Substitutions in a nanobody against an insect glycolipid transfer protein domain

The starting design was a 121-residue nanobody modelled against a largely helical site on a glycolipid transfer protein domain-containing protein from Neoptera. Every structure and binding effect described here was computed, not measured.

Target sequence: MGSIFSFVASDLKDKIGILEELQKADSTGNFSTFKKMVNYERDNGLLNKQGYVSGSRTLLRLHRGLDFIRLFLKQIEELKAEEKTVKACQDAYNCTLAKYHGWLIRKSAVLAMHALPTREALLIKVCGSHEEIERGVQVLPKMLEVTAEAYKRTDDLYTTCDLHGLP

Starting nanobody: QVQLVESGGGLVQAGGSLRLSCAASGFTYNLYVLAWYRQAPGKEREWVAAIYQVGDGTRYADSVKGRFTISRDNAKNTVYLQMNSLKPEDTAVYYCNVSAAGLFDREENYWGQGTQVTVSA

In silico complex, binder last:
Amino acid sequence: MGSIFSFVASDLKDKIGILEELQKADSTGNFSTFKKMVNYERDNGLLNKQGYVSGSRTLLRLHRGLDFIRLFLKQIEELKAEEKTVKACQDAYNCTLAKYHGWLIRKSAVLAMHALPTREALLIKVCGSHEEIERGVQVLPKMLEVTAEAYKRTDDLYTTCDLHGLP
Amino acid sequence: QVQLVESGGGLVQAGGSLRLSCAASGFTYNLYVLAWYRQAPGKEREWVAAIYQVGDGTRYADSVKGRFTISRDNAKNTVYLQMNSLKPEDTAVYYCNVSAAGLFDREENYWGQGTQVTVSA
């Protein structure tokens, strides 16, 4: 069984890979920006086409994941090094991703979080080593600022297109 | 492609036992829950038991608690429902279910075709 941390990494890898494959296969420039991709797929009936993995649906899922990740990291920013991260993760999940899951999956996700370590131990895993933690913590506020802009731009796109309801 | 195949249903006298099996294949989701549901004639389908990704996490409906045991064989990707002290009201079609999602995804539900369990008085 993987940890919730490995679930995040796996989901990111898979979804980014889908978008990269669409861009690589793109001979017409329709996938050169997210706005172009969304408009193209909507205008050509591709959002719900059977057998086609929509980049717009994939990006929306990454967008929802970013919401979770940002909220989790904001809460971690407020923890002391020795404090456990489980509650911060559960709160972030419940505020963001849980609404896309039924009660059994929600319980499974919460159970997968019980093995989460202290802030310090988690940051060692994220940053690569204990020595890198100070640099990671120093850049975290800027990373949250930059990702807030990315989040807003993507959110605005899906609002303008009325596509937040995509599966 | 997710496939769920149930077996082990049949006719049994009240007080007897049956063991249902569900072979599950083709799912690669990060989060999943294996479950049994049942549907008696004229009634809505109801949840019976669930087992989480880690084999020590189980849950049961109150109507079966203490009588039914859900378990899994990770090597075979097979889930079992051991049904003891069966009652006529346990008569139903039993369905294997997988609820599954990537963490960022909407949940998907997969169902087997069901296996009939009939408990005679």

Numbering runs sequentially along each chain, without an antibody scheme, and residues are the nanobody's unless marked as the target's. CDR3 reached between the target's helices, where L103 and F104 met nonpolar side chains and D105 formed salt bridges with target K15 and R61. CDR1 lay against target F7 and the helix carrying target W103 to L111, which CDR2 and the framework also touched.

1. Introducing Q53→S gave essentially no shift in predicted binding. The CDR2 glutamine had hydrogen-bonded to target S108, which the shorter serine only grazed. Meanwhile L31 picked up target S108 and V54 reached target F7, so the bond was apparently dispensable or compensated for. The starting design remained the parent sequence.

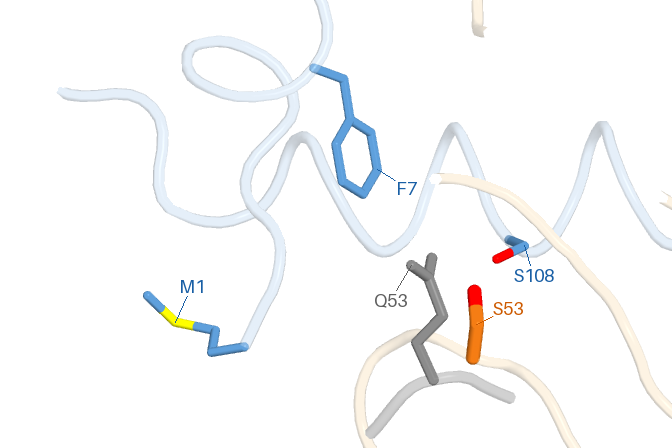
Q53→S near target F7 and S108, with the old side chain gray, the new one orange and target residues blue. Dashes in these pictures mark polar contacts in a single prediction; the description keeps to bonds found in a majority of the models.

2. With Y52→F, binding was predicted to improve. Both rings lay against target L104, K107, S108 and L111, although R59 lost its contact with target W103. The tyrosine hydroxyl had shown no hydrogen bond to the target, so removing it may have made this largely nonpolar patch cheaper to bury. F52 was carried forward.

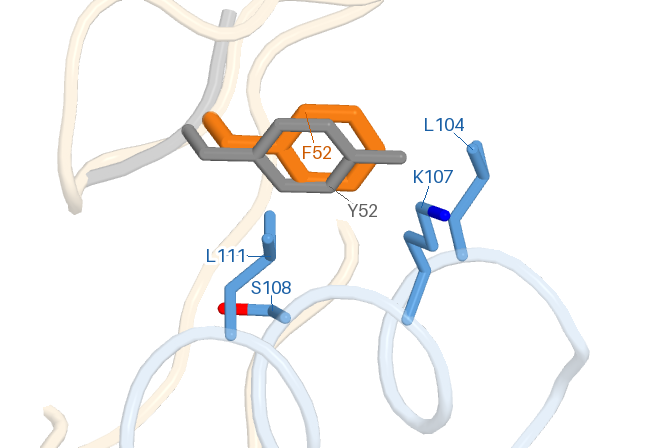
Y52→F beside target L104, K107, S108 and L111.

3. Our model estimated that R106→Q left binding about the same. This CDR3 arginine had rested on target Y100, close to the like charge of target R64. Glutamine kept the Y100 contact and removed the charge, suggesting that the repulsion had cost little. The parent sequence kept R106.

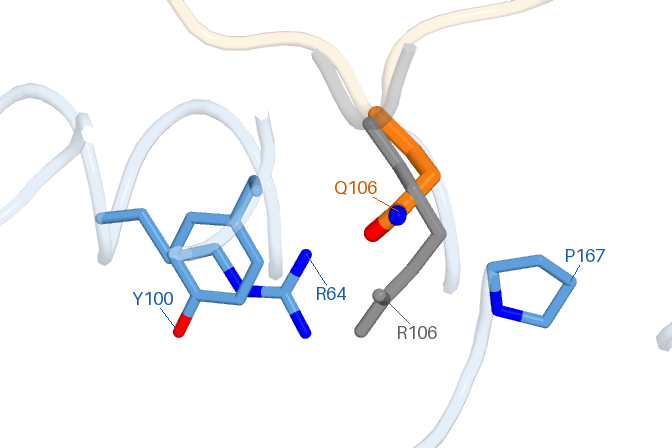
R106→Q with target R64, Y100 and P167.

4. The F52→K + L103→G variant was expected to bind far less tightly than the parent sequence. The model could not place it reliably, leaving no new contacts to read. Lysine put a charge where the ring had covered two target leucines, and glycine removed the side chain that had met target I4, Y93 and L97. Either loss of hydrophobic packing could have been responsible.

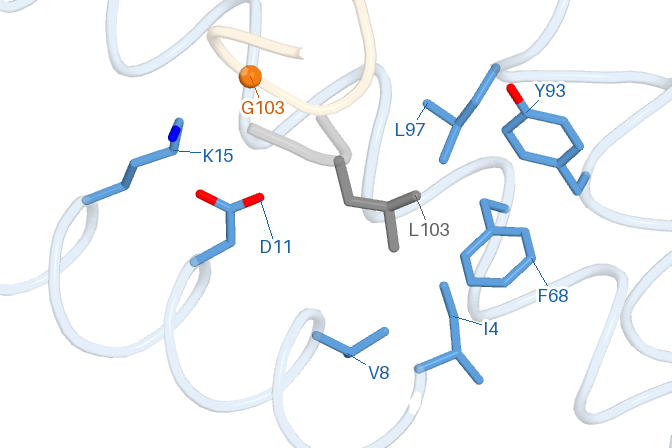
L103→G near target I4, Y93 and L97, with the variant laid onto the earlier design's pose.

5. S99→Y + F104→S, set against the parent sequence, was far weaker in the prediction. In CDR3, Y99 added target L104 to the existing contact with target I105. S104 hydrogen-bonded to target D11, K15 and the R61 backbone, but gave up the ring's packing against target L12, G65 and L97. N30, V33 and W47 also lost contacts. The new polar bonds plausibly could not pay for an emptied pocket, though the tyrosine may have contributed.

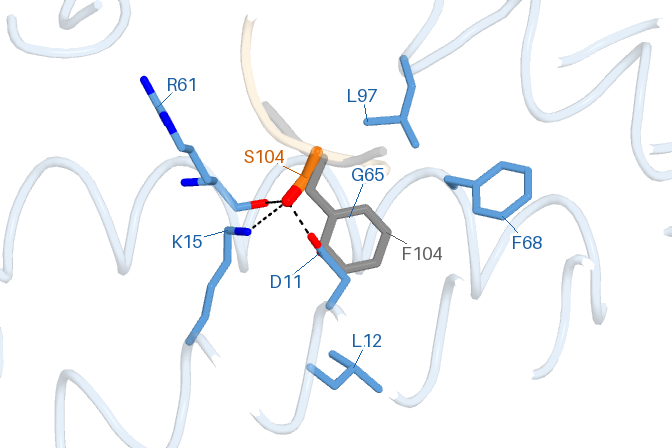
F104→S among target D11, L12, K15, R61 and L97.

6. Introducing A35→L + E107→R brought a decline in predicted binding. L35, at the end of CDR1, pressed on target L104, which alanine had only brushed, while V33, W47 and A50 lost contacts with that helix. In CDR3, R107 kept the backbone pairing with target Y100 but lost the hydrogen bond to the backbone of target G102. Crowding, the missing bond or both could explain the decline.

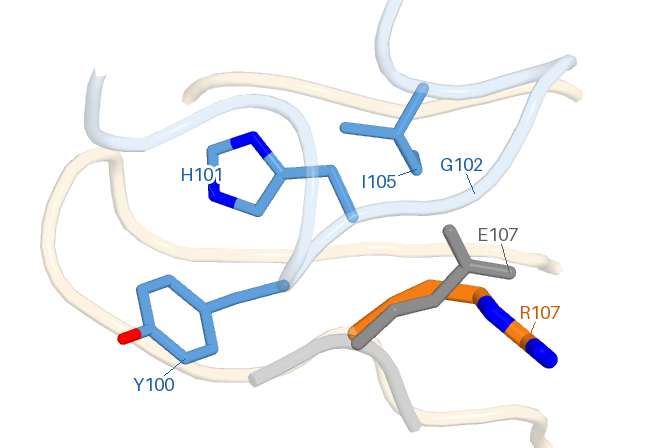
E107→R beside target Y100, H101, G102 and I105.

7. With L31→E, binding was predicted to suffer. This CDR1 leucine had sat among target F7, I105 and A109, whereas glutamate merely skimmed target S108. CDR3 loosened too: L103 lost target I4 and its backbone bond to target D11, and F104 stopped packing against that aspartate. A carboxylate probably suited this greasy patch poorly.

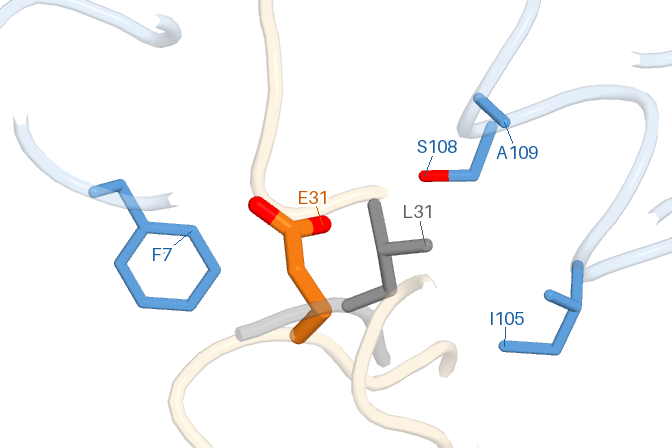
L31→E near target F7, I105, S108 and A109.

8. Our model estimated that N30→S + E107→I greatly diminished binding. In CDR1, S30 retained little of the asparagine's contact with target F7. I107 still touched target I105 but lost target H101, the backbone pairing with target Y100 and the bond to target G102. Losing that hydrogen-bonded attachment was a plausible cause, although neither substitution was tested alone.

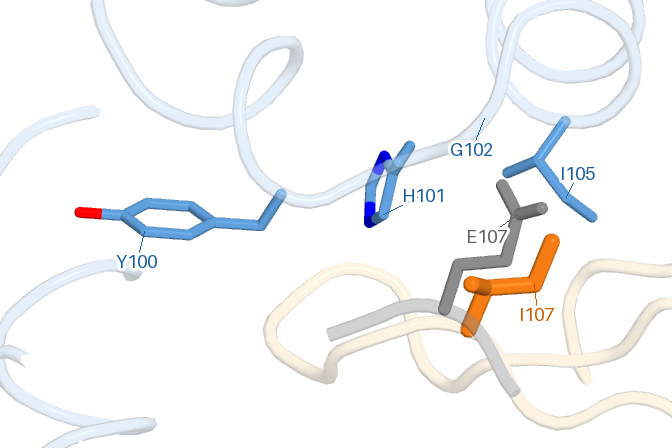
E107→I with target Y100, H101, G102 and I105.

9. The F104→Y variant was expected to bind far less tightly than the parent sequence. Tyrosine kept all of the phenylalanine's contacts and added a hydrogen bond to the backbone of target V8, so the contacts alone did not explain the result. Perhaps the pocket had too little room for a hydroxyl, or burying one cost more than the bond returned.

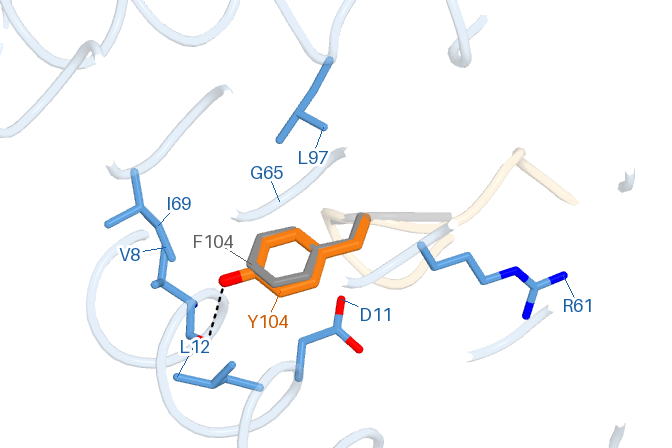
F104→Y among target V8, D11, L12, G65 and L97.

10. E107→S, compared with the parent sequence, was stronger in the prediction. Serine preserved the backbone pairing with target Y100, the bond to target G102 and the packing on target H101 and I105. Elsewhere, L103 gained target V8 and V33 lost target I105. A small polar residue may have done the glutamate's job without partly burying a charge. Consistent with a role for the G102 bond, the arginine and isoleucine variants had both lacked it. S107 was carried forward.

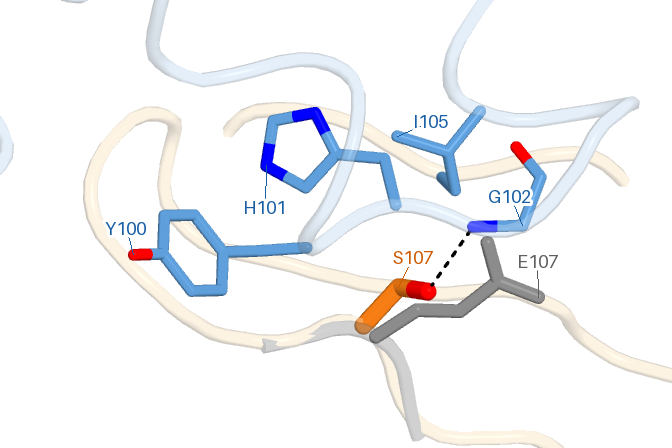
E107→S beside target Y100, H101, G102 and I105.

11. Introducing G55→N + A101→S gave an improvement in predicted binding. In CDR2, N55 lightly touched target L111, where glycine had made no lasting contact. In CDR3, S101 settled against target I105, which alanine had only grazed, and V54 also gained target F7. A closer fit at the rim may have helped, but the credit could not be divided. Both substitutions joined the parent sequence.

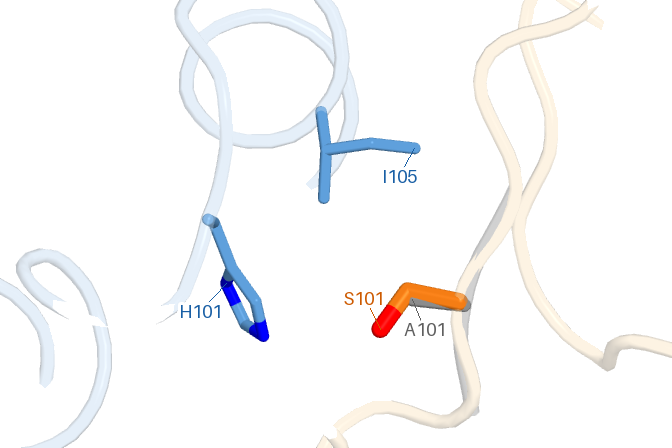
A101→S next to target H101 and I105.

12. With F52→T + F104→T, binding was predicted to be severely compromised. T52 kept only target S108 of the ring's partners. T104 hydrogen-bonded to target D11 and K15 but no longer reached target L12, L62, G65 or L97. The hydrogen bonds from N30 to target S10 and from framework Y37 to target W103 also disappeared. Small polar side chains probably left both aromatic sites underfilled.

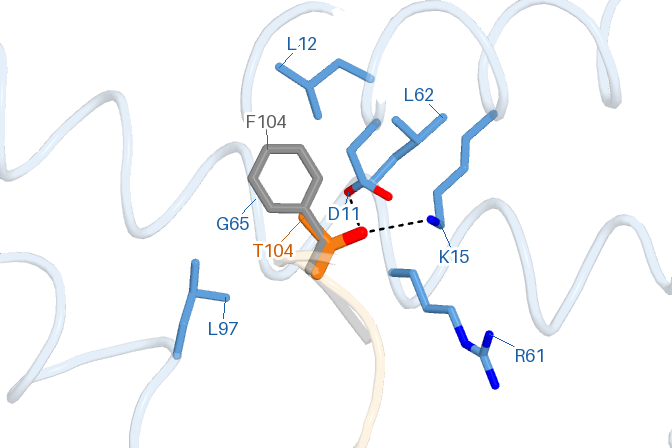
F104→T with target D11, L12, K15, L62 and L97.

13. Our model estimated that V33→R sharply diminished binding. The CDR1 valine had rested against target L104, and the variant yielded no trustworthy binding arrangement. A long, charged side chain likely could not be accommodated against this hydrophobic face of the helix.

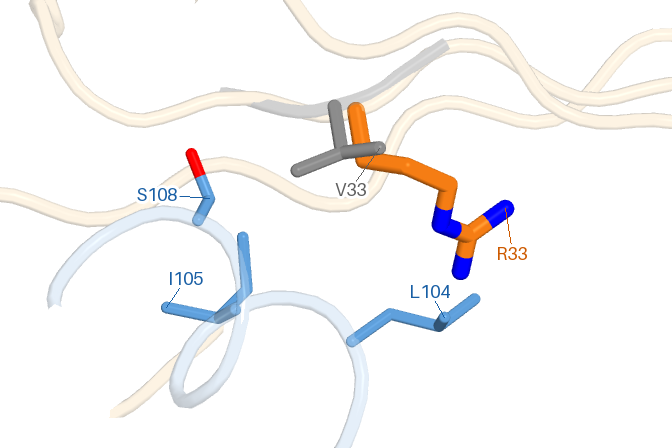
V33→R near target L104, I105 and S108.

14. The Q53→L + S99→D variant was expected to bind much less tightly than the parent sequence. Q53 had by then been only grazing target F7, and leucine made no persistent contact. D99 touched target I105 just as serine had, and V33, A50 and L103 even gained contacts. A carboxylate against isoleucine was the likelier culprit, since position 53 had tolerated serine, but the pair did not prove it.

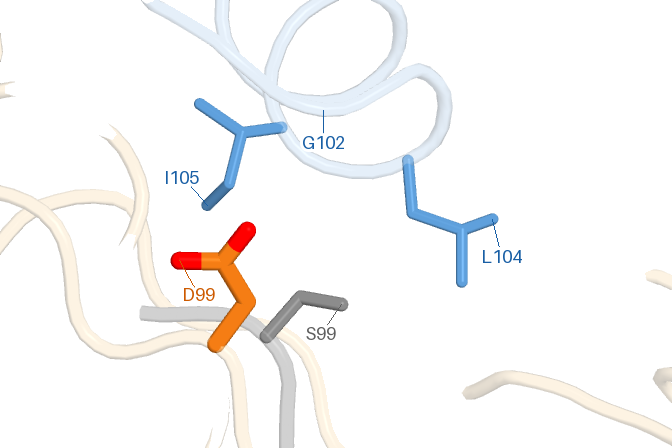
S99→D beside target G102, L104 and I105.

15. L103→F + F104→W, set against the parent sequence, was far weaker in the prediction. F103 reached target F68, Y93 and M113 but lost target F7 and the backbone bond to target D11. W104 gained target V8 and I69 while losing target R61 and L97. The N30 and Y37 hydrogen bonds went too. Together, the larger side chains may have overfilled the pocket and shifted the nanobody.

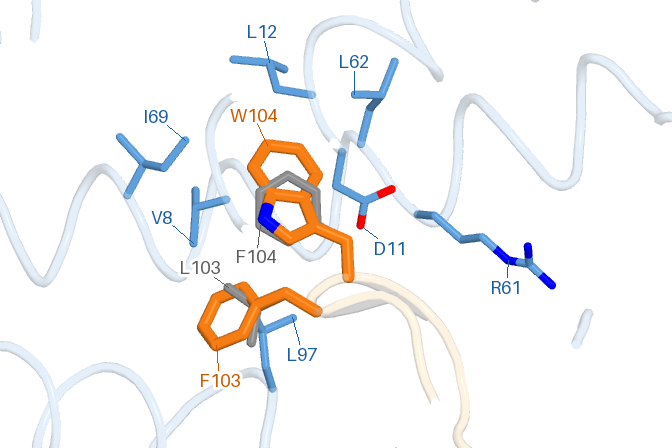
L103→F + F104→W among target V8, D11, L12, I69 and L97.

The best design overall was variant 11, carrying Y52→F + G55→N + A101→S + E107→S. It was predicted to bind far better than the starting design, with a confidently modelled interface.

Final nanobody: QVQLVESGGGLVQAGGSLRLSCAASGFTYNLYVLAWYRQAPGKEREWVAAIFQVNDGTRYADSVKGRFTISRDNAKNTVYLQMNSLKPEDTAVYYCNVSASGLFDRSENYWGQGTQVTVSA

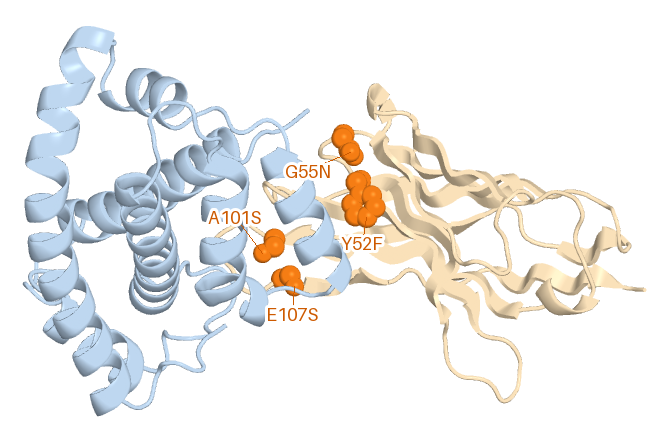
The whole final complex, with the target pale blue, the nanobody pale orange and side chains that differ from the start as orange spheres.

For this target, the predictions favor a closely fitted hydrophobic core in CDR3: leucine at 103 against target I4, F7, V8 and L97, and phenylalanine at 104 against target L12, L62, G65 and L97. Around it, they favor nonpolar L31, V33 and F52 covering target F7, L104, I105 and L111, and a small polar residue at 107 that keeps the bonds to the backbone of target Y100 and G102. The best design also had serines at 99 and 101, asparagine at 55, and the D105 salt bridges to target K15 and R61, though none was tested alone. Positions 53 and 106 each tolerated a polar replacement.

The predictions argue against charges at 31 and 33, against a hydroxyl on the ring at 104 and, less sharply, against one at 52. With less certainty, because the substitutions came in pairs, they also disfavor charges at 52 and 99, extra bulk at 35, arginine or isoleucine at 107, and shrinking or enlarging 103 and 104.